Biochemist: How does a small protein grip a surface that mixes greasy side chains with flexible, charged lysines and arginines? That is the problem posed by this site on the ATP-cone domain of the transcriptional repressor NrdR from Oceanobacillus iheyensis.

The target is: LIVVKKDGVRQEFSREKLMRGLIRACEKRPVALETIESIALEVEKKLRNAGNPEVSSNSIGEMVMELLSKVDEVSYVRFASVYRQFKDITV

The starting minibinder, 66 residues long, is: SEEERKARIDELRKELDKLAIEFLRLIREGAPEEEIQEVFRKVLRVGHELKIEYIKEDPSWDQLDQ

Folding the sequences together gives this model.
Amino acid sequence: LIVVKKDGVRQEFSREKLMRGLIRACEKRPVALETIESIALEVEKKLRNAGNPEVSSNSIGEMVMELLSKVDEVSYVRFASVYRQFKDITV
Amino acid sequence: SEEERKARIDELRKELDKLAIEFLRLIREGAPEEEIQEVFRKVLRVGHELKIEYIKEDPSWDQLDQ
């Protein structure tokens, strides 16, 4: 499973990288580690179930933001502002 | 000065959370668009500063520019 970034860089999907980003996004927030692990697993499941060998990093970011917004809205804003080019307001 | 970077990250994270809470509050209250946009710009600025500090701590973070 390959992640294609905006600049065309290609790298293998890494759940560890996703976990590190999520942990920092949720640092000092009331989000259990188990919840973070569930988000990462759900994202990986959705990507693998889609059947495409490649996925855009935008698609991954969209999935993460959707799941985080249901868990902790502050973590959602933090993730979007730190890891995404957060150009439009979405709630 | 690794200790200075860690303190900077803590400071930025606290400021970002404060701004995020204000941003979300303004949206829920239906505040004027100008007021929401003003806080949003601060969120983006502090988020970017925090990203820079994370990259200095671990350059592999640049690969998550998503």
């Amino acid at each position: 499973l390959i992640v294609v970034k905006k600049d065309g860089v290609r790298q293998e999907f890494s759940r560890e990288k996703l976990m590190r980003g999520l942990i920092r996004a949720c640092e000092k927030r009331p989000v259990a580690l188990e919840t973070i692990e569930s988000i990462a697993l759900e994202v990986e499941k959705k990507l693998r179930n889609a059947g495409n060998p490649e996925v855009s990093s935008n698609s991954i970011g969209e999935m993460v933001m959707e799941l985080l917004s249901k868990v902790d809205e502050v973590s959602y804003v933090r993730f979007a502002s730190v890891y995404r080019q957060f150009k439009d307001i979405t709630v | 000065s690794e200790e200075e970077r860690k303190a900077r990250i803590d400071e930025l994270r606290k400021e970002l959370d404060k701004l995020a809470i204000e941003f979300l509050r303004l949206i829920r209250e239906g505040a004027p668009e100008e007021e929401i946009q003003e806080v949003f710009r601060k969120v983006l600025r502090v988020g970017h500063e925090l990203k820079i500090e994370y990259i200095k701590e671990d350059p592999s973070w640049d690969q998550l520019d998503q």

Structural biologist: It has to cover nonpolar surface while leaving charges paired or in water. This binder approaches with two helices and a C-terminal loop. Every structure here is computed, and every effect reflects a prediction model's rating of the interface rather than a measurement.

Biochemist: What does E33D do?

Structural biologist: Predicted affinity stays about level, so the start remains the current lead. Glu33, in the binder's second helix, only grazes target Ile89. Aspartate keeps the charge but makes no steady contact, and there seems little to lose.

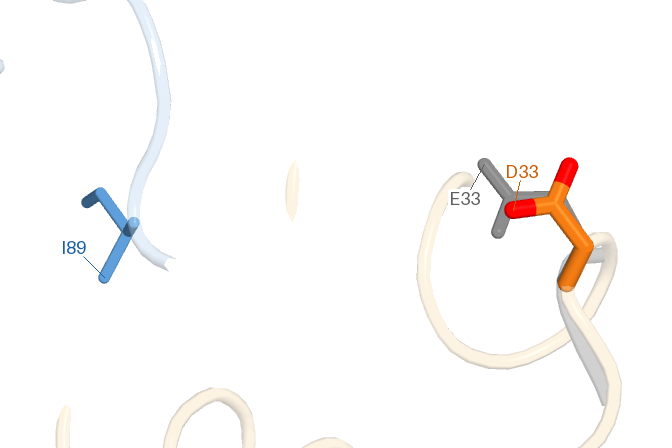
E33D beside target Ile89, with the old side chain gray, the new one orange and target residues blue. The close-ups each come from a single predicted structure, whose polar contacts are dashed; the discussion ignores those that don't recur across predictions.

Biochemist: And Q37A, a turn along that helix?

Structural biologist: It is predicted to be harmless, but isn't kept. Binder Gln37 also just brushes target Ile89, and trimming it to alanine removes a contact that appears dispensable.

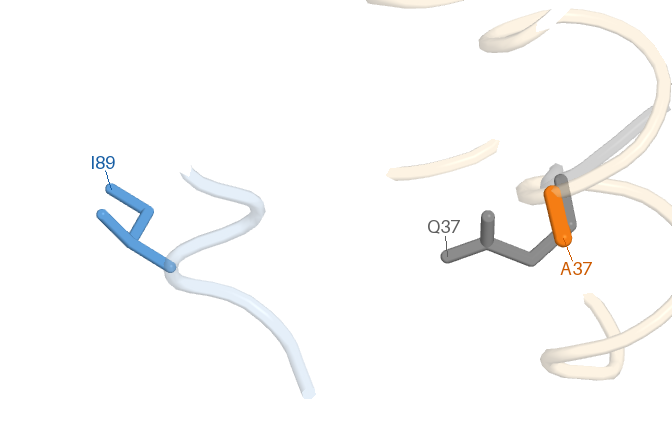
Q37A shown with target Ile89.

Biochemist: What about Q66N, at the loop's tip?

Structural biologist: The candidate ranks about the same, and the current lead stands. Binder Gln66 skims target Lys6, Ser57, Tyr83 and Arg84, while asparagine skims a patch including Val3, Phe13 and Ile60. Neither amide looks firmly seated.

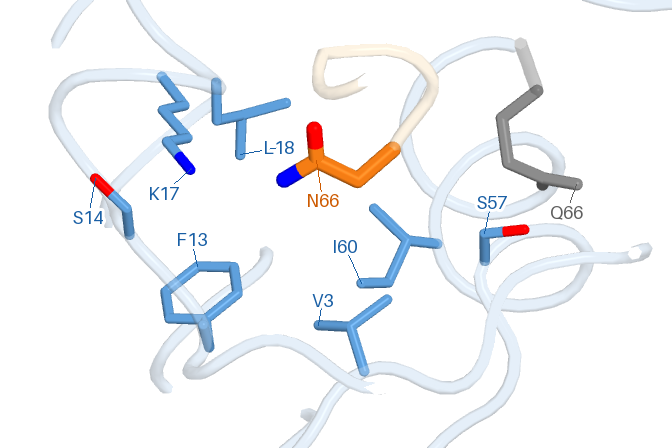
Q66N near target Val3, Phe13, Lys17, Ser57 and Ile60, with the old binder overlaid on the new pose.

Biochemist: How do F40Y and Q63N fare together?

Structural biologist: By the model, binding is about as likely as before, and neither is retained. In the binder's second helix, Phe40 rests against target Phe86, whereas the more polar tyrosine finds no steady partner. In the loop, binder Asn63 keeps a backbone hydrogen bond to target Lys5 and adds one to Lys17. These effects may cancel, or both may be small.

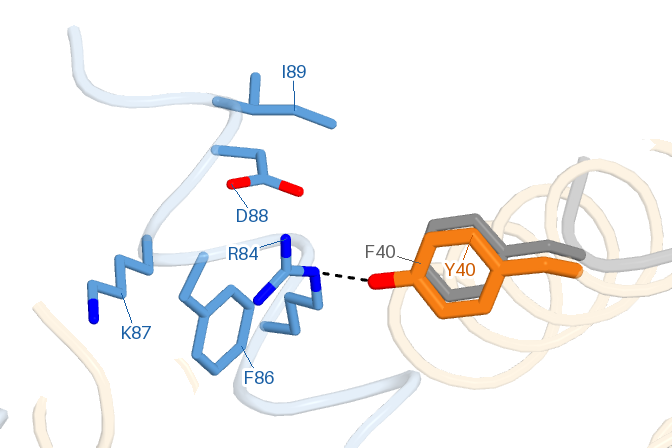
F40Y among target Arg84, Phe86, Lys87 and Ile89.

Biochemist: What happens with W61L and L64F?

Structural biologist: Predicted affinity rises, and this becomes the current lead. In the binder's loop, Leu64 lies against target Lys17, but phenylalanine reaches a hydrophobic pocket formed by target Leu18, Gly21, Ile60, Phe79 and Tyr83. Replacing binder Trp61 with leucine gives up target Gly21 and Tyr83, keeps Arg24 and adds Arg20. The smaller residue may make room for the ring, though the pair must share the credit.

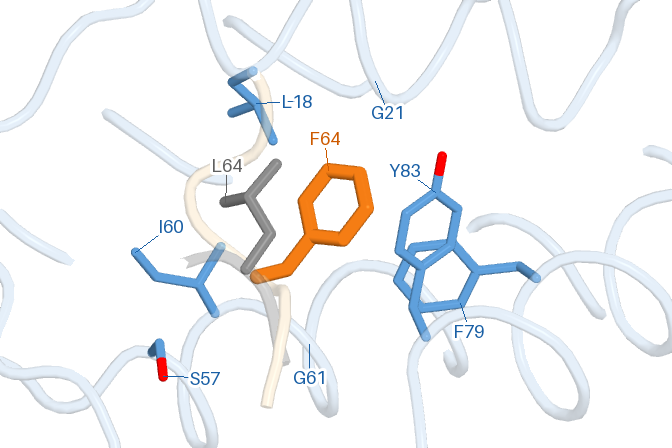
L64F with target Leu18, Gly21, Ile60, Phe79 and Tyr83, the old binder superimposed on the new pose.

Biochemist: And L50V combined with F64L?

Structural biologist: That candidate ranks far lower and is dropped. Binder Leu64 stays in the pocket but lacks the ring's contact with target Ile60. In the second helix, binder Val50 still meets target Val82, as leucine does. Binder Arg28 also loses its salt bridge to target Glu73. Two smaller side chains plausibly fit more loosely, but their effects can't be separated.

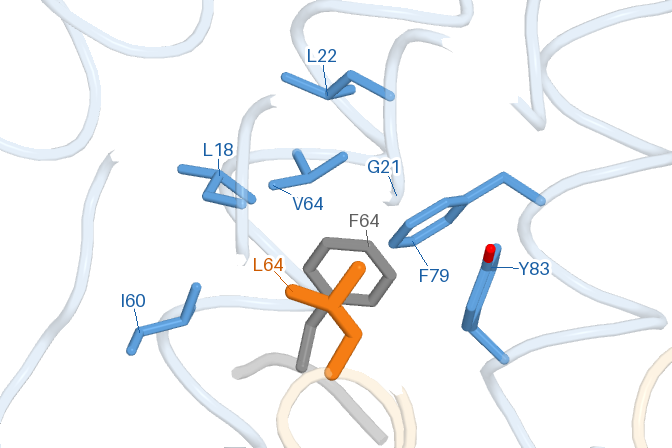
F64L surrounded by target Leu18, Gly21, Ile60, Phe79 and Tyr83.

Biochemist: Suppose the loop takes D62F and Q63Y?

Structural biologist: Predicted affinity hardly moves, so both are left behind. Binder Tyr63 covers more nonpolar surface than glutamine, adding target Val3, Leu18 and Ile60. However, replacing binder Asp62 forfeits a salt bridge to target Arg24 and a hydrogen bond to Tyr83, and the phenylalanine offers only a backbone hydrogen bond to target Lys5. New packing may just offset the lost polar bonds.

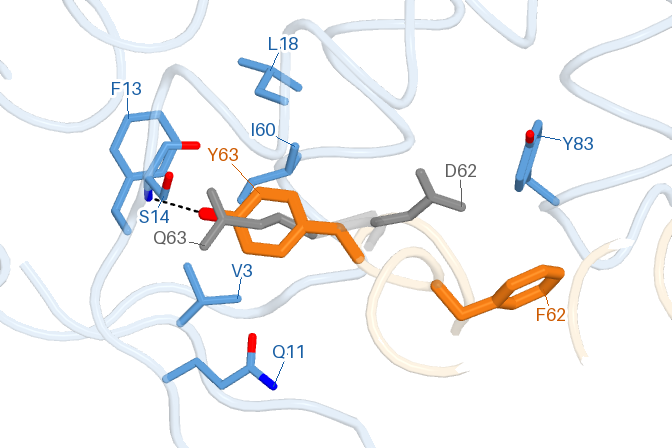
Q63Y and D62F with target Val3, Phe13, Leu18, Ile60 and Tyr83.

Biochemist: What does R13K do in the first helix?

Structural biologist: It is expected to make a much weaker binder, so arginine stays. Binder Arg13 forms a salt bridge with target Glu27 and lies against Glu27, Lys28 and Arg78, despite the positive charges on those last two. Lysine keeps only the salt bridge, and binder Asp17 loses touch with target Val74. Arginine's broad, flat guanidinium group probably supplies packing that charge alone can't replace.

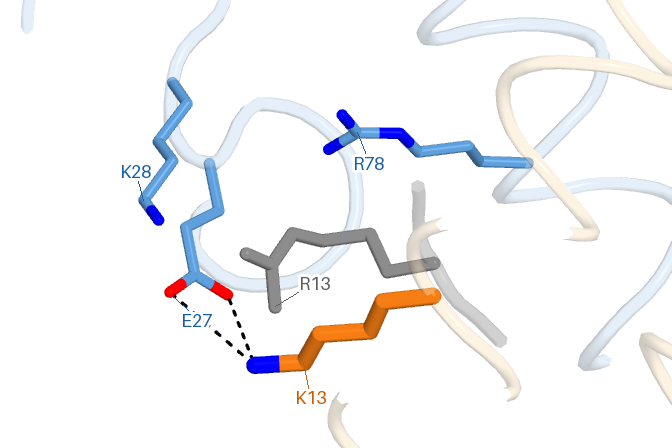
R13K next to target Glu27, Lys28 and Arg78.

Biochemist: How about D65M, back in the loop?

Structural biologist: The change is predicted to be neutral and isn't adopted. Binder Asp65 makes only glancing contact with target Lys5, Ser57 and Tyr83. Methionine settles against that tyrosine, but this limited nonpolar contact brings no evident advantage.

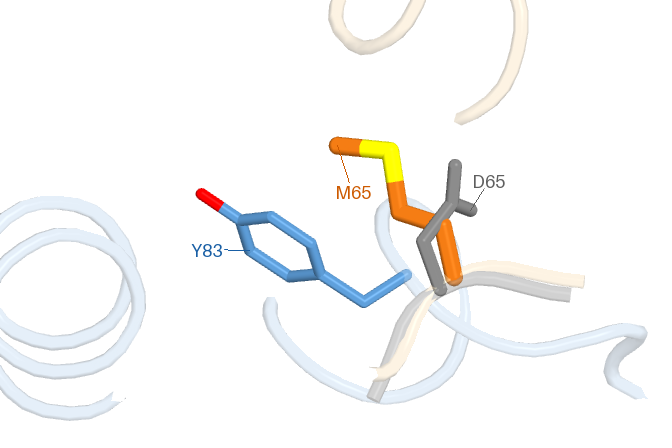
D65M alongside target Tyr83.

Biochemist: And D65F?

Structural biologist: This candidate is more likely to bind, by the model, and takes over as the current lead. Binder Phe65 enters the pocket of target Leu18, Gly21, Ile60, Phe79 and Tyr83, with a backbone hydrogen bond to target Arg84. Binder Phe64 shifts to target Lys17, Leu18 and Ile60. Since methionine also removes the charge without a gain, the ring's fit is the likelier explanation.

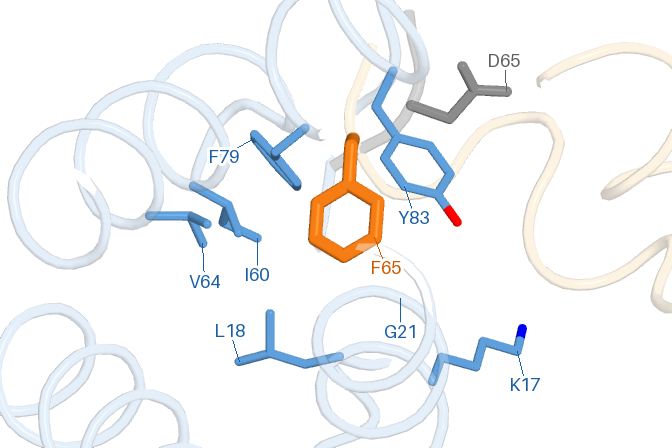
D65F among target Leu18, Gly21, Ile60, Val64, Phe79 and Tyr83.

Biochemist: What comes of L61F with F65Q?

Structural biologist: Predicted affinity falls, and the current lead holds. Polar Gln65 on the binder leaves the pocket and merely brushes target Lys5 and Ser57. Binder Phe61 keeps leucine's contact with target Tyr83 but trades Arg20 for Arg24. Losing the buried ring probably matters most, although this pair doesn't isolate it.

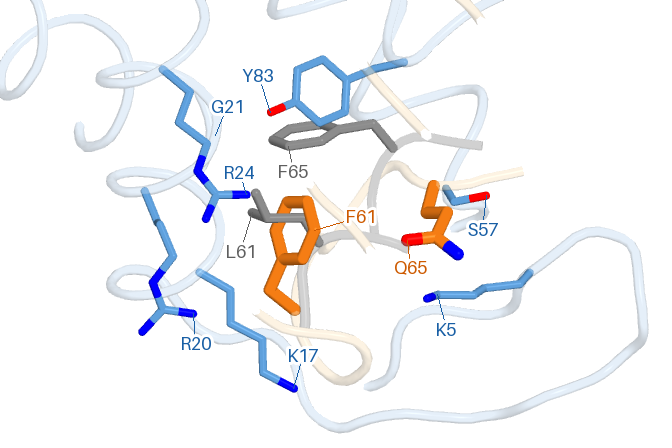
F65Q and L61F with target Lys5, Arg20, Arg24, Ser57 and Tyr83.

Biochemist: And A20G with F40E, one in each helix?

Structural biologist: Together they are predicted to be harmful, and neither goes forward. Binder Ala20 sets its methyl group against target Val77, which glycine scarcely reaches. Binder Glu40 still meets target Phe86 but loses phenylalanine's contact with Lys87. Glycine tends to destabilize helices, and a carboxylate is a poor partner for a nonpolar ring, so either could contribute.

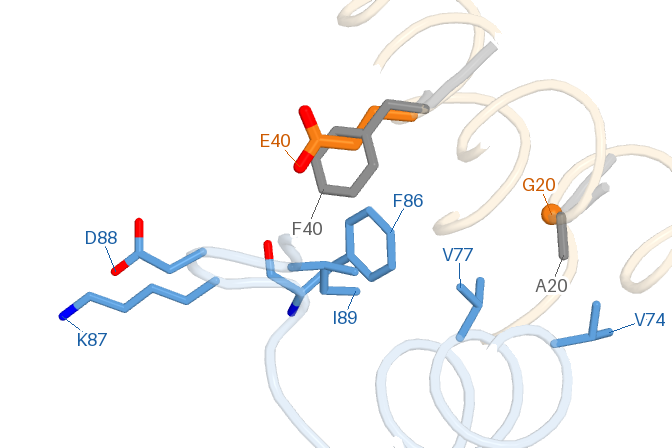
F40E and A20G near target Val74, Val77, Phe86 and Lys87.

Biochemist: What about I21V and L24V in the first helix?

Structural biologist: Predicted affinity falls steeply, so both are discarded. Binder Leu24 spans target Glu73, Val74 and Val77, while valine reaches only Glu73. Binder Val21 actually meets target Val74 more closely than isoleucine does. Shorter reach at position 24 and valine's modest helix preference are plausible causes, with neither change assessed alone.

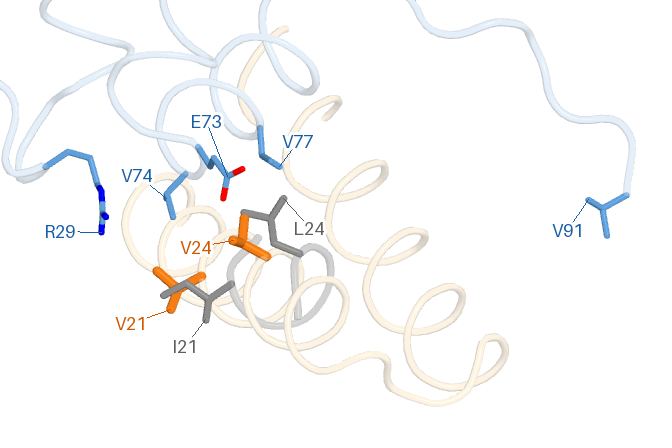
L24V and I21V facing target Glu73, Val74 and Val77.

Biochemist: How does the loop respond to S60F and L61R?

Structural biologist: The candidate ranks roughly level with the current lead, which stays. Binder Ser60 touches target Lys17 and hydrogen-bonds to Arg20, whereas phenylalanine has no lasting contact. Binder Arg61 exchanges leucine's contacts with target Arg20 and Tyr83 for a salt bridge to Asp7. That pairing may compensate for the losses.

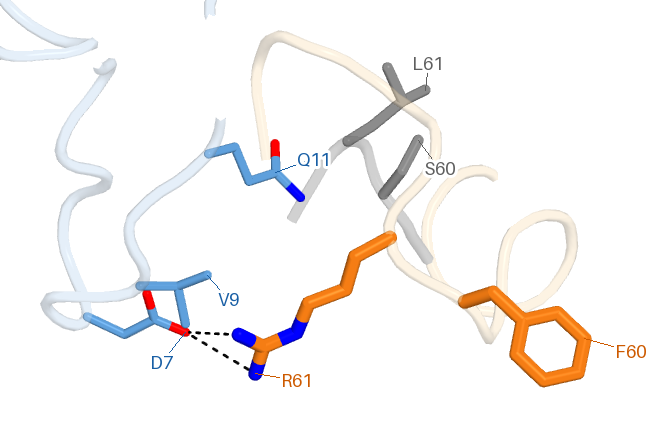
L61R and S60F with target Asp7, Val9 and Gln11, the old binder overlaid on the new pose.

Biochemist: And F40L together with F64L?

Structural biologist: This is expected to be a stronger binder, and it becomes the current lead. Binder Leu40 keeps target Phe86 but releases Lys87, and binder Leu64 keeps target Lys17 but releases Leu18 and Ile60. Those losses don't explain a gain. Elsewhere, binder Phe23 and Ile27 pick up target Val91, and binder Leu44 picks up target Ser81, so the helices may seat better. With binder Phe65 in the pocket, a neighboring ring seems unnecessary.

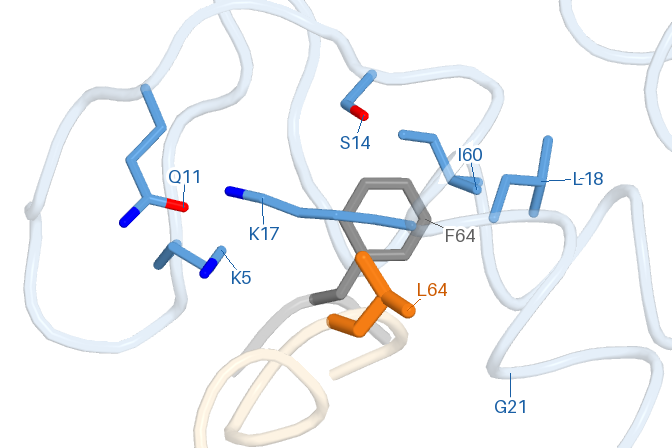
F64L beside target Lys17, Leu18, Gly21 and Ile60.

Biochemist: What do R13Y and L50M do?

Structural biologist: The model makes binding far less likely, and neither is kept. Binder Tyr13 retains arginine's contacts with target Glu27 and Arg78, but loses Lys28 and carries no positive charge. Binder Met50 meets target Val82 as leucine does, while binder Leu40 loses target Phe86. New salt bridges elsewhere don't rescue the candidate. The R13K result makes arginine's removal a suspect, though methionine may contribute.

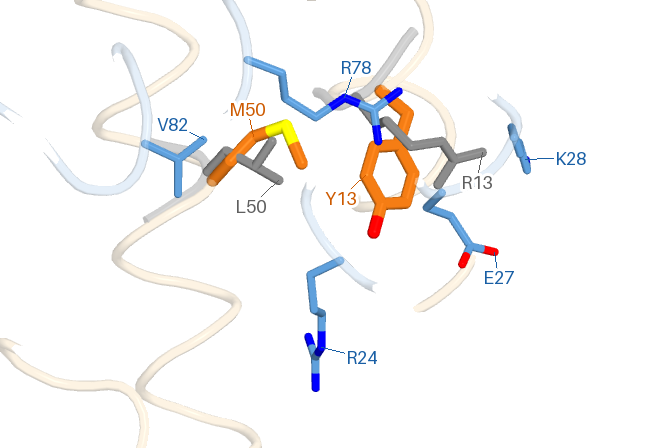
R13Y and L50M with target Glu27, Lys28, Arg78 and Val82.

Biochemist: Which candidate comes out best overall?

Structural biologist: The one carrying F40L, W61L and D65F, with position 64 back at leucine. It ranks far higher than the start, and its interface is predicted with confidence.

Its sequence is: SEEERKARIDELRKELDKLAIEFLRLIREGAPEEEIQEVLRKVLRVGHELKIEYIKEDPSLDQLFQ

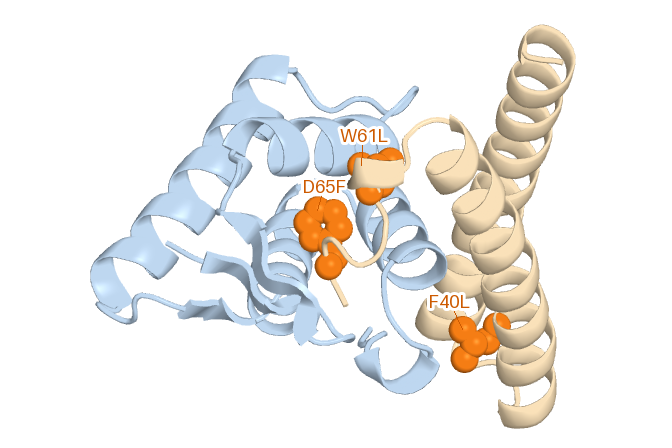
The whole final complex, with the target pale blue, the binder pale orange and side chains that differ from the start as orange spheres.

Biochemist: So what does this target want from a binder?

Structural biologist: The predictions favor an aromatic ring in the target pocket around Leu18, Ile60, Phe79 and Tyr83, best supplied here by binder Phe65. They also favor arginine at binder position 13, lying across target Glu27, Lys28 and Arg78.

Along the helices, they favor fitted nonpolar side chains: binder Ala20 and Leu24 at target Val77, binder Leu40 and Leu44 at target Phe86, and binder Leu50 at target Val82. The evidence there is less direct, coming from paired changes or, for Leu44, contacts alone. Modelled salt bridges join binder Asp17, Glu57 and Asp58 to target Arg78, Arg24 and Arg20 respectively, though no candidate changes those acids.

On the binder, the predictions argue against replacing Arg13, even with lysine, or putting a polar side chain at 65. They also cast doubt on shrinking positions 20, 24 and 50, on methionine at 50, and on an acid at 40. Positions 33, 37 and 66 tolerate the changes examined, while extra aromatic rings at 60, 62 and 63 bring no predicted benefit in these combinations. A ring appears to help where the target has a pocket to receive it.